Side-chain swaps in a nanobody against ribosomal protein uL24

The target was the bacterial large ribosomal subunit protein uL24: MAEQTKYQVKCKLVKGDEVVVLTGKSKGETGKIDRVSRKSGKVYVGGVNLAKRHTRPGTTSEEGGILDKAMPLDISNVALVDPKTKKPTRVGYKLQDGKKVRFAKASGTVLS

The starting nanobody, numbered sequentially along its chain, was: EVQLVESGGGLVQAGGSLRLSCVASGINISNSKLAWYRQPPGNERDWVATISPVLIYDADSVKGRFTVSRDNAKNTLYLQMNSLEPEDTATYYCWDKEARIWGQGTLVTVSS

Here is the predicted structure of the unmutated complex.
Amino acid sequence: MAEQTKYQVKCKLVKGDEVVVLTGKSKGETGKIDRVSRKSGKVYVGGVNLAKRHTRPGTTSEEGGILDKAMPLDISNVALVDPKTKKPTRVGYKLQDGKKVRFAKASGTVLS
Amino acid sequence: EVQLVESGGGLVQAGGSLRLSCVASGINISNSKLAWYRQPPGNERDWVATISPVLIYDADSVKGRFTVSRDNAKNTLYLQMNSLEPEDTATYYCWDKEARIWGQGTLVTVSS
């Protein structure tokens, strides 16, 4: 335990958070986080950064766009969507009734 | 069948304003993830703004000048463009993420 690196990428985002992509080809797209990989610093967002158009549409292709697969995004390239302001924000921590809770910094809204 | 039809483009002097409309059919716009994109002459398509039930977010290049909105009763998406600059000259498209449908586009030309 003691000889291994003690750090993974710190990430305040969790599965289920609504996020928006800030940069890249998927900029402006939104979705809910499916998974966060703290070891690689990547996040998977539902319906975002999909591999598309590598199968041609045709009469024999019954599965069409169902084959889309979400590709990882760098955690630094997404931001939480504030549920009150509906704009990108950062996540903070605060105490509520003695418990540490996450909150959207822009509106102060507590996140579950 | 989902269809998106843009209108409101035209020629305008720098500093002027235009409002673009995108009339939708085959979907309920109130629950849709919709976006405006633009394609300057000879360049790739570039994201302008996104609106969904949970997000309103616009590109830095248009921030403060463009406002995306919707009118659910008319099933119509709007892009209000103020303080137009020659660099805003492009064909503007609306996009429905889930249906993967583009409109046909409306040309905006800003003269100096």

All structures here came from modelling, and effects on binding were predicted from those modelled interfaces rather than measured.

The first trial, V54F in the nanobody's CDR2 loop, was predicted to destabilize the complex relative to the starting design, which served as the baseline. V54 had rested against the target's E18, but with phenylalanine the nanobody could not be placed reliably. A site that suited a short, branched side chain may have lacked room for a ring.

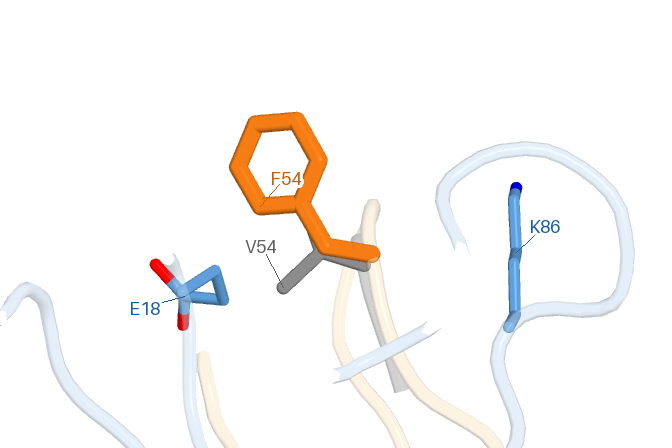
V54F near the target's E18 and K86, with the old side chain in gray, the new one in orange and target residues in blue. Only one of the repeated predictions is pictured each time, with dashes for its possible hydrogen bonds; a bond that most other predictions lack is treated as absent in the text.

Next door, L55G was predicted to destabilize the complex. Leucine had nestled against V20, T30 and V81 on the target's strands, and the variant had no clear binding mode. Glycine has no side chain to cover that largely nonpolar patch, and it may also have loosened the loop.

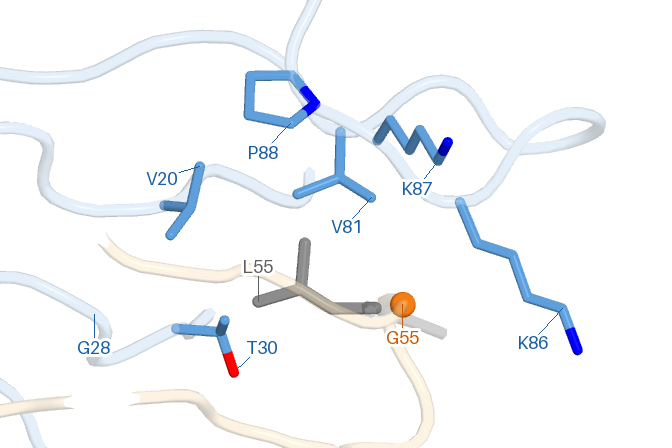
L55G, overlaid on the baseline pose, near the target's V20, T30 and V81.

In CDR3, the swap R100N gave a predicted destabilization. R100 had formed a salt bridge with the target's D68, and the variant's placement was uncertain. Asparagine is shorter and uncharged, so lost reach or lost charge could have been responsible.

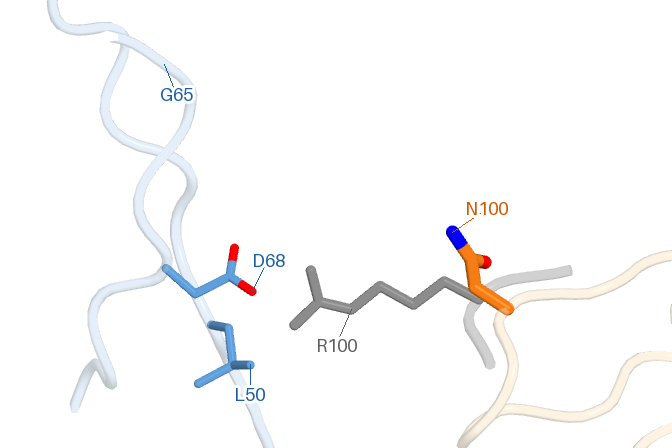
R100N with the target's L50, G65 and D68.

Pairing N28T in CDR1 with Y57M in CDR2 was predicted to leave the stability of the complex about unchanged. Position 28 made no lasting target contact with either side chain. Y57 had touched the target's V20, L22 and P88, and methionine retained V20 and P88 while giving up L22. A flexible, nonpolar chain apparently could stand in for the ring, but the baseline stayed as it was.

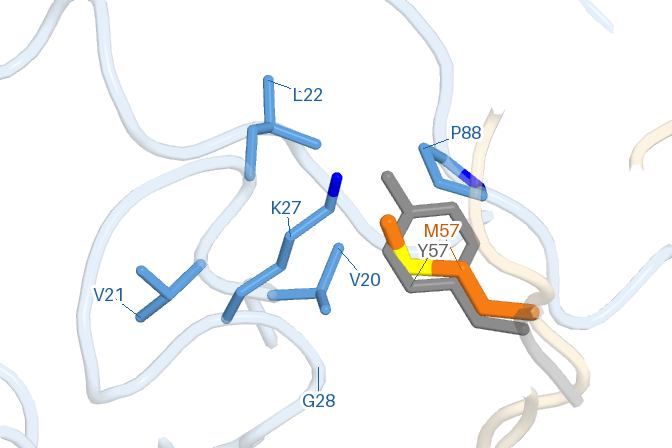
Y57M with the target's V20, L22 and P88.

L55F was predicted to destabilize the complex. Leucine's fit against the target's V20, T30 and V81 gave way to a poorly defined arrangement. Since both glycine and phenylalanine had fared worse, the patch seemed to call for a particular size and shape as well as nonpolar character.

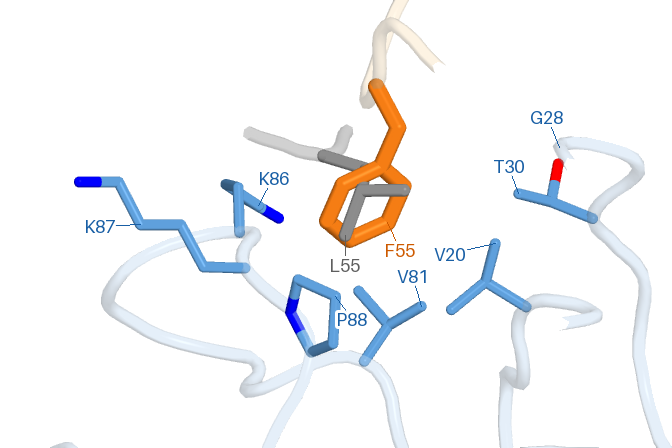
L55F with the target's V20, T30 and V81.

Destabilization was predicted for P53Y with Y57F, both in CDR2. The backbone of P53 had hydrogen-bonded to the target's K86, and Y57 had lain against V20, L22 and P88. One swap removed proline's backbone restraint and the other removed a hydroxyl, but with no dependable model of the pair, their effects could not be separated.

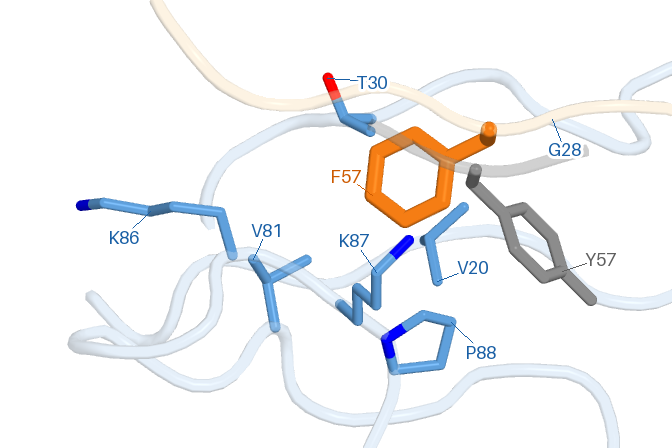
Y57F with the target's V20, V81 and P88.

Together, L55E and R100K were predicted to destabilize the complex, and no convincing arrangement emerged. Glutamate put a charge where leucine had covered the target's V20, T30 and V81, which is generally costly. Lysine kept the charge that R100 had offered the target's D68, but with less reach and fewer hydrogen-bond donors. Either swap could have contributed.

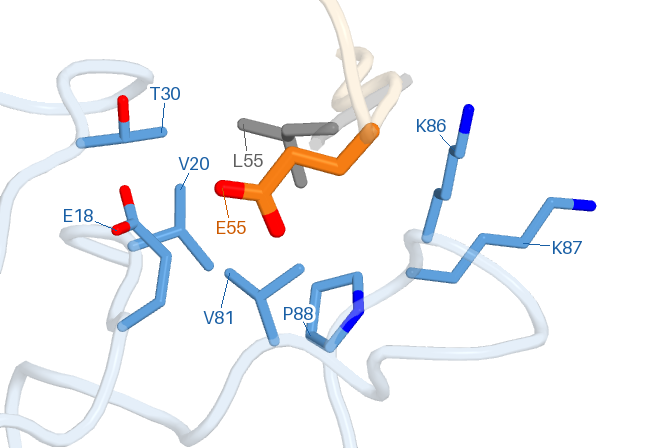
L55E, overlaid on the baseline pose, near the target's V20, T30 and V81.

On its own, Y57I was predicted to destabilize the complex. Tyrosine's contacts with the target's V20, L22 and P88 had no reliable counterpart in the variant. Isoleucine is nonpolar like the tolerated methionine, but it branches next to the backbone and may have been too short or stiff for this surface.

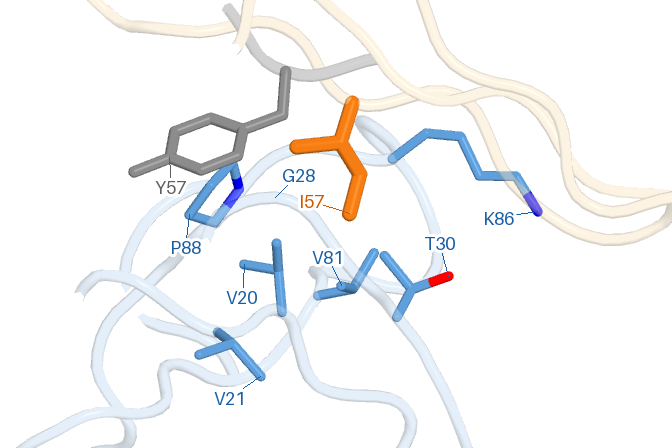
Y57I with the target's V20, V81 and P88.

The prediction for V54Y was a destabilized complex. Tyrosine's hydroxyl could in principle have hydrogen-bonded to E18, the target residue that valine touched, but the nanobody found no settled position. This second aromatic swap strengthened the inference that position 54 needed a compact side chain.

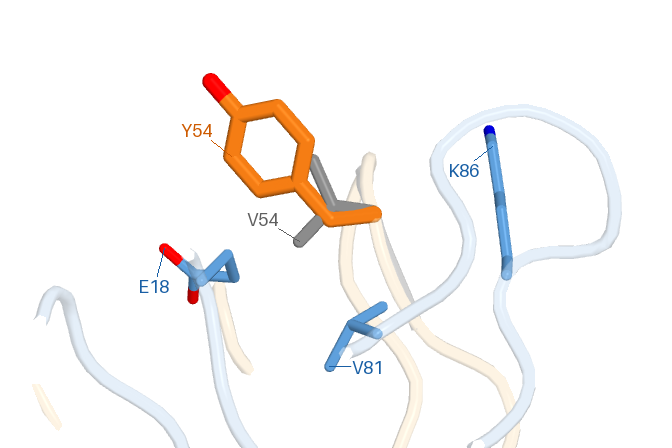
V54Y with the target's E18, V81 and K86.

In CDR1, S32H was predicted to destabilize the complex. S32 had no persistent target contact, yet the histidine variant could not be positioned with confidence. The contacts did not explain this result.

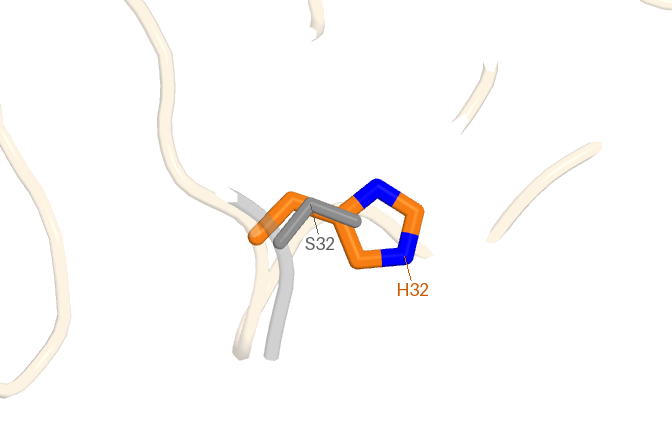
S32H, with no target residue near enough to be drawn.

Combining I56Y with Y57L in CDR2 led to a predicted destabilization. I56 had formed a backbone-to-backbone hydrogen bond with the target's K86, beside the contacts of Y57 with V20, L22 and P88. The variant's binding mode was unresolved, so neither the added bulk at 56 nor the shorter side chain at 57 could be singled out.

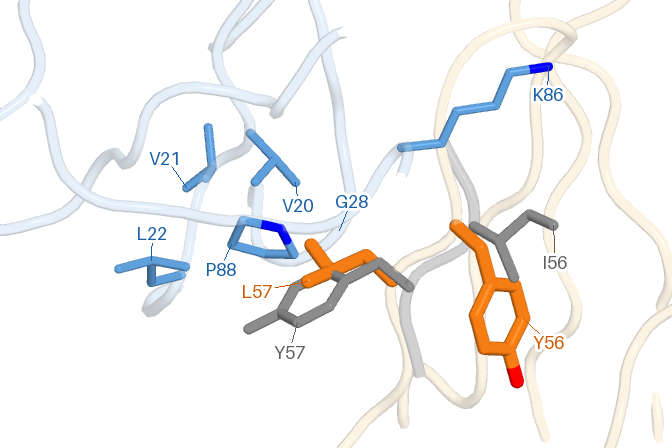
Y57L and I56Y, overlaid on the baseline pose, near the target's V20, L22, K86 and P88.

Y57M with D58P, both in CDR2, was predicted to stabilize the complex by a large margin. Methionine again touched the target's V20 and P88 without tyrosine's contact to L22, while neither aspartate nor proline at 58 held a steady contact. The contacts therefore did not account for the gain. The earlier neutral pair containing Y57M hinted that D58P mattered, perhaps by stiffening the backbone or removing a charge, but D58P was never tried alone. Both swaps were carried into the new baseline.

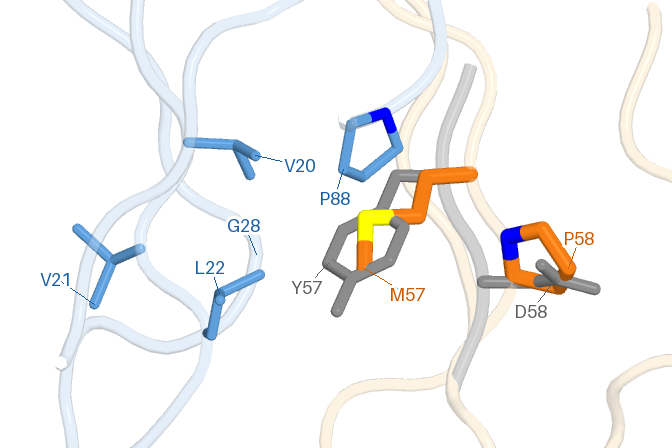
Y57M and D58P with the target's V20, L22 and P88.

Against that baseline, K33R in CDR1 with I56L in CDR2 was predicted to destabilize the complex. Arginine preserved lysine's hydrogen bond to the backbone of the target's T30, and leucine preserved the backbone bond to K86. These unchanged contacts left the loss unexplained, and it could not be assigned to either swap.

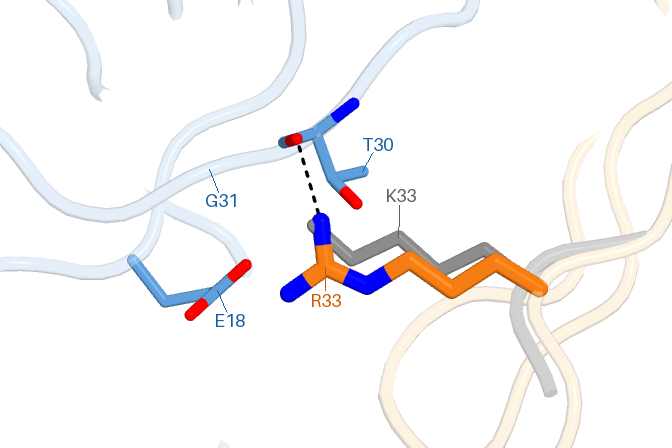
K33R with the target's E18, T30 and G31.

For I56F, the predicted destabilization was large. Isoleucine's backbone had bonded to that of the target's K86, whereas the phenylalanine variant had no trustworthy placement. Side chains influence backbone shape, and isoleucine's branching favors an extended conformation. That might explain why designs with tyrosine, leucine or phenylalanine here all fared worse, though only phenylalanine was tried alone.

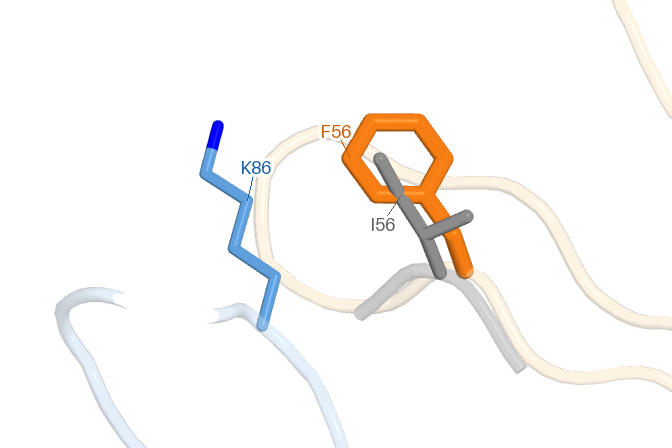
I56F beside the target's K86.

L55Q with R100I was predicted to destabilize the complex greatly, leaving its geometry uncertain. Glutamine brought a polar amide to leucine's patch on the target's V20, T30 and V81, and isoleucine could not reproduce arginine's salt bridge with D68. Both were plausible costs, in unknown proportions.

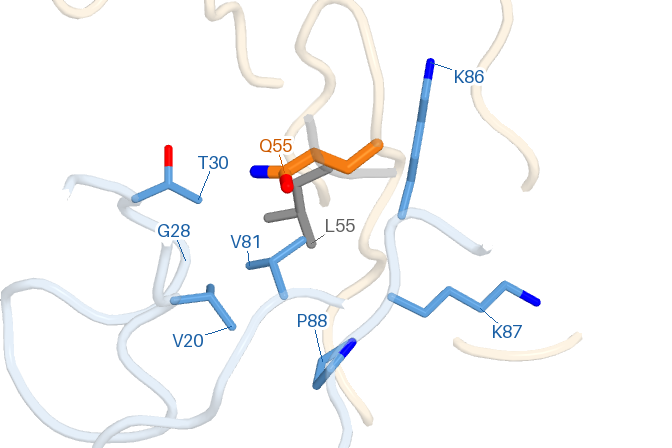
L55Q, overlaid on the baseline pose, near the target's V20, T30 and V81.

The charge reversal K33E in CDR1 was predicted to stabilize the complex. Lysine had hydrogen-bonded only to the backbone of the target's T30. Glutamate also bonded to that backbone, while adding a further hydrogen bond to T30 and close contact with it. This fuller engagement probably helped, since a carboxylate can accept hydrogen bonds from both a backbone amide and a threonine hydroxyl.

CDR3 contacts shifted as well. The nanobody's W95 and K97 came to lie against the target's E29, and K97 traded its hydrogen bond to the backbone of G47 for one to the backbone of T30. R100 lost its salt bridge with the target's D68, so that pairing was evidently dispensable in this design. K33E joined the baseline.

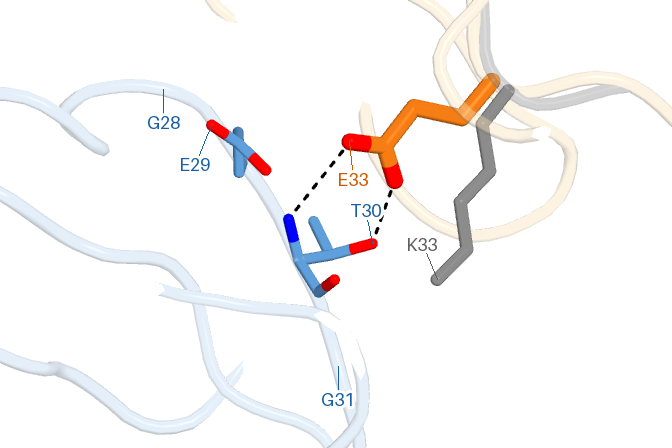
K33E with the target's G28, E29, T30 and G31.

P53V with L55P in CDR2 brought a large predicted destabilization. The baseline had used the backbone of P53 to bond to the target's K86 and the side chain of L55 to cover V20, T30 and V81, but the variant had no well-supported arrangement. Moving the proline may have reshaped the loop while also removing leucine's contacts.

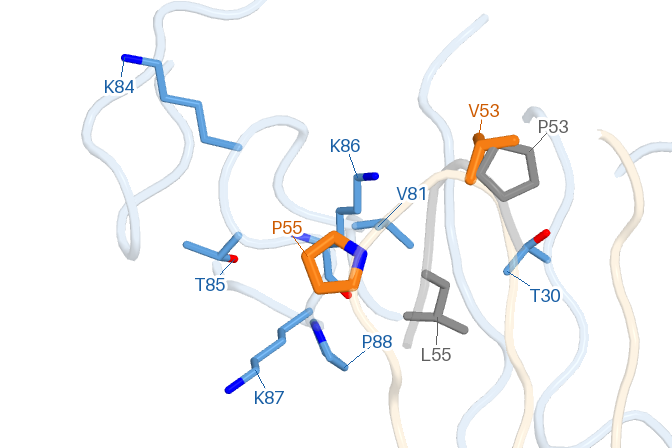
L55P and P53V, overlaid on the baseline pose, near the target's T30, V81 and K86.

The best design overall carried K33E, Y57M and D58P, and was predicted to form a far more stable complex than the start, with moderate confidence in its modelled interface: EVQLVESGGGLVQAGGSLRLSCVASGINISNSELAWYRQPPGNERDWVATISPVLIMPADSVKGRFTVSRDNAKNTLYLQMNSLEPEDTATYYCWDKEARIWGQGTLVTVSS

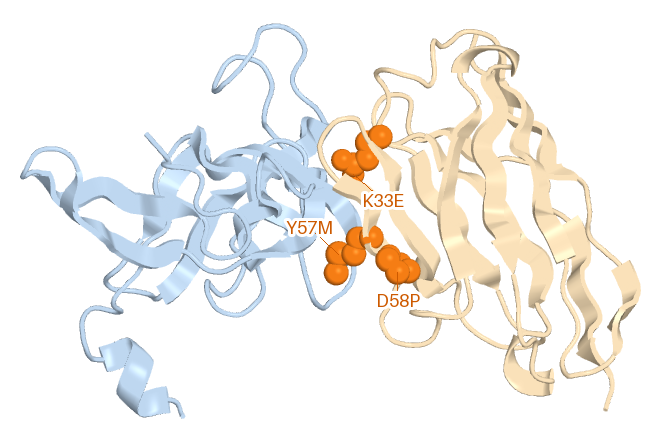
The whole final complex, with the target in pale blue, the nanobody in pale orange and side chains that differ from the start as orange spheres.

For this target, the predictions favored a CDR2 fitted closely to the exposed strands. That meant compact valine at 54 against the target's E18, leucine at 55 over V20, T30 and V81, and proline at 53 and isoleucine at 56 presenting their backbones to K86. Flexible, nonpolar methionine at 57, against the target's V20 and P88, was favored in combination with proline at 58.

The predictions also favored glutamate at 33 as a hydrogen-bond partner for the target's T30. Around it, the nanobody's W95 and K97 met the target's E29, framework W47 lay against K27 and G28, and T50 bonded to the backbone of G28, although those positions were never varied. Arginine was best kept at 100, where it ended up bonding to the backbone of the target's G47.

The swaps to avoid, by these predictions, were aromatic rings at 54 through 56, glycine at 55, isoleucine at 57, histidine at 32 and asparagine at 100. Polar residues or proline at 55, and replacements for P53, were also disfavored, though only as parts of paired swaps.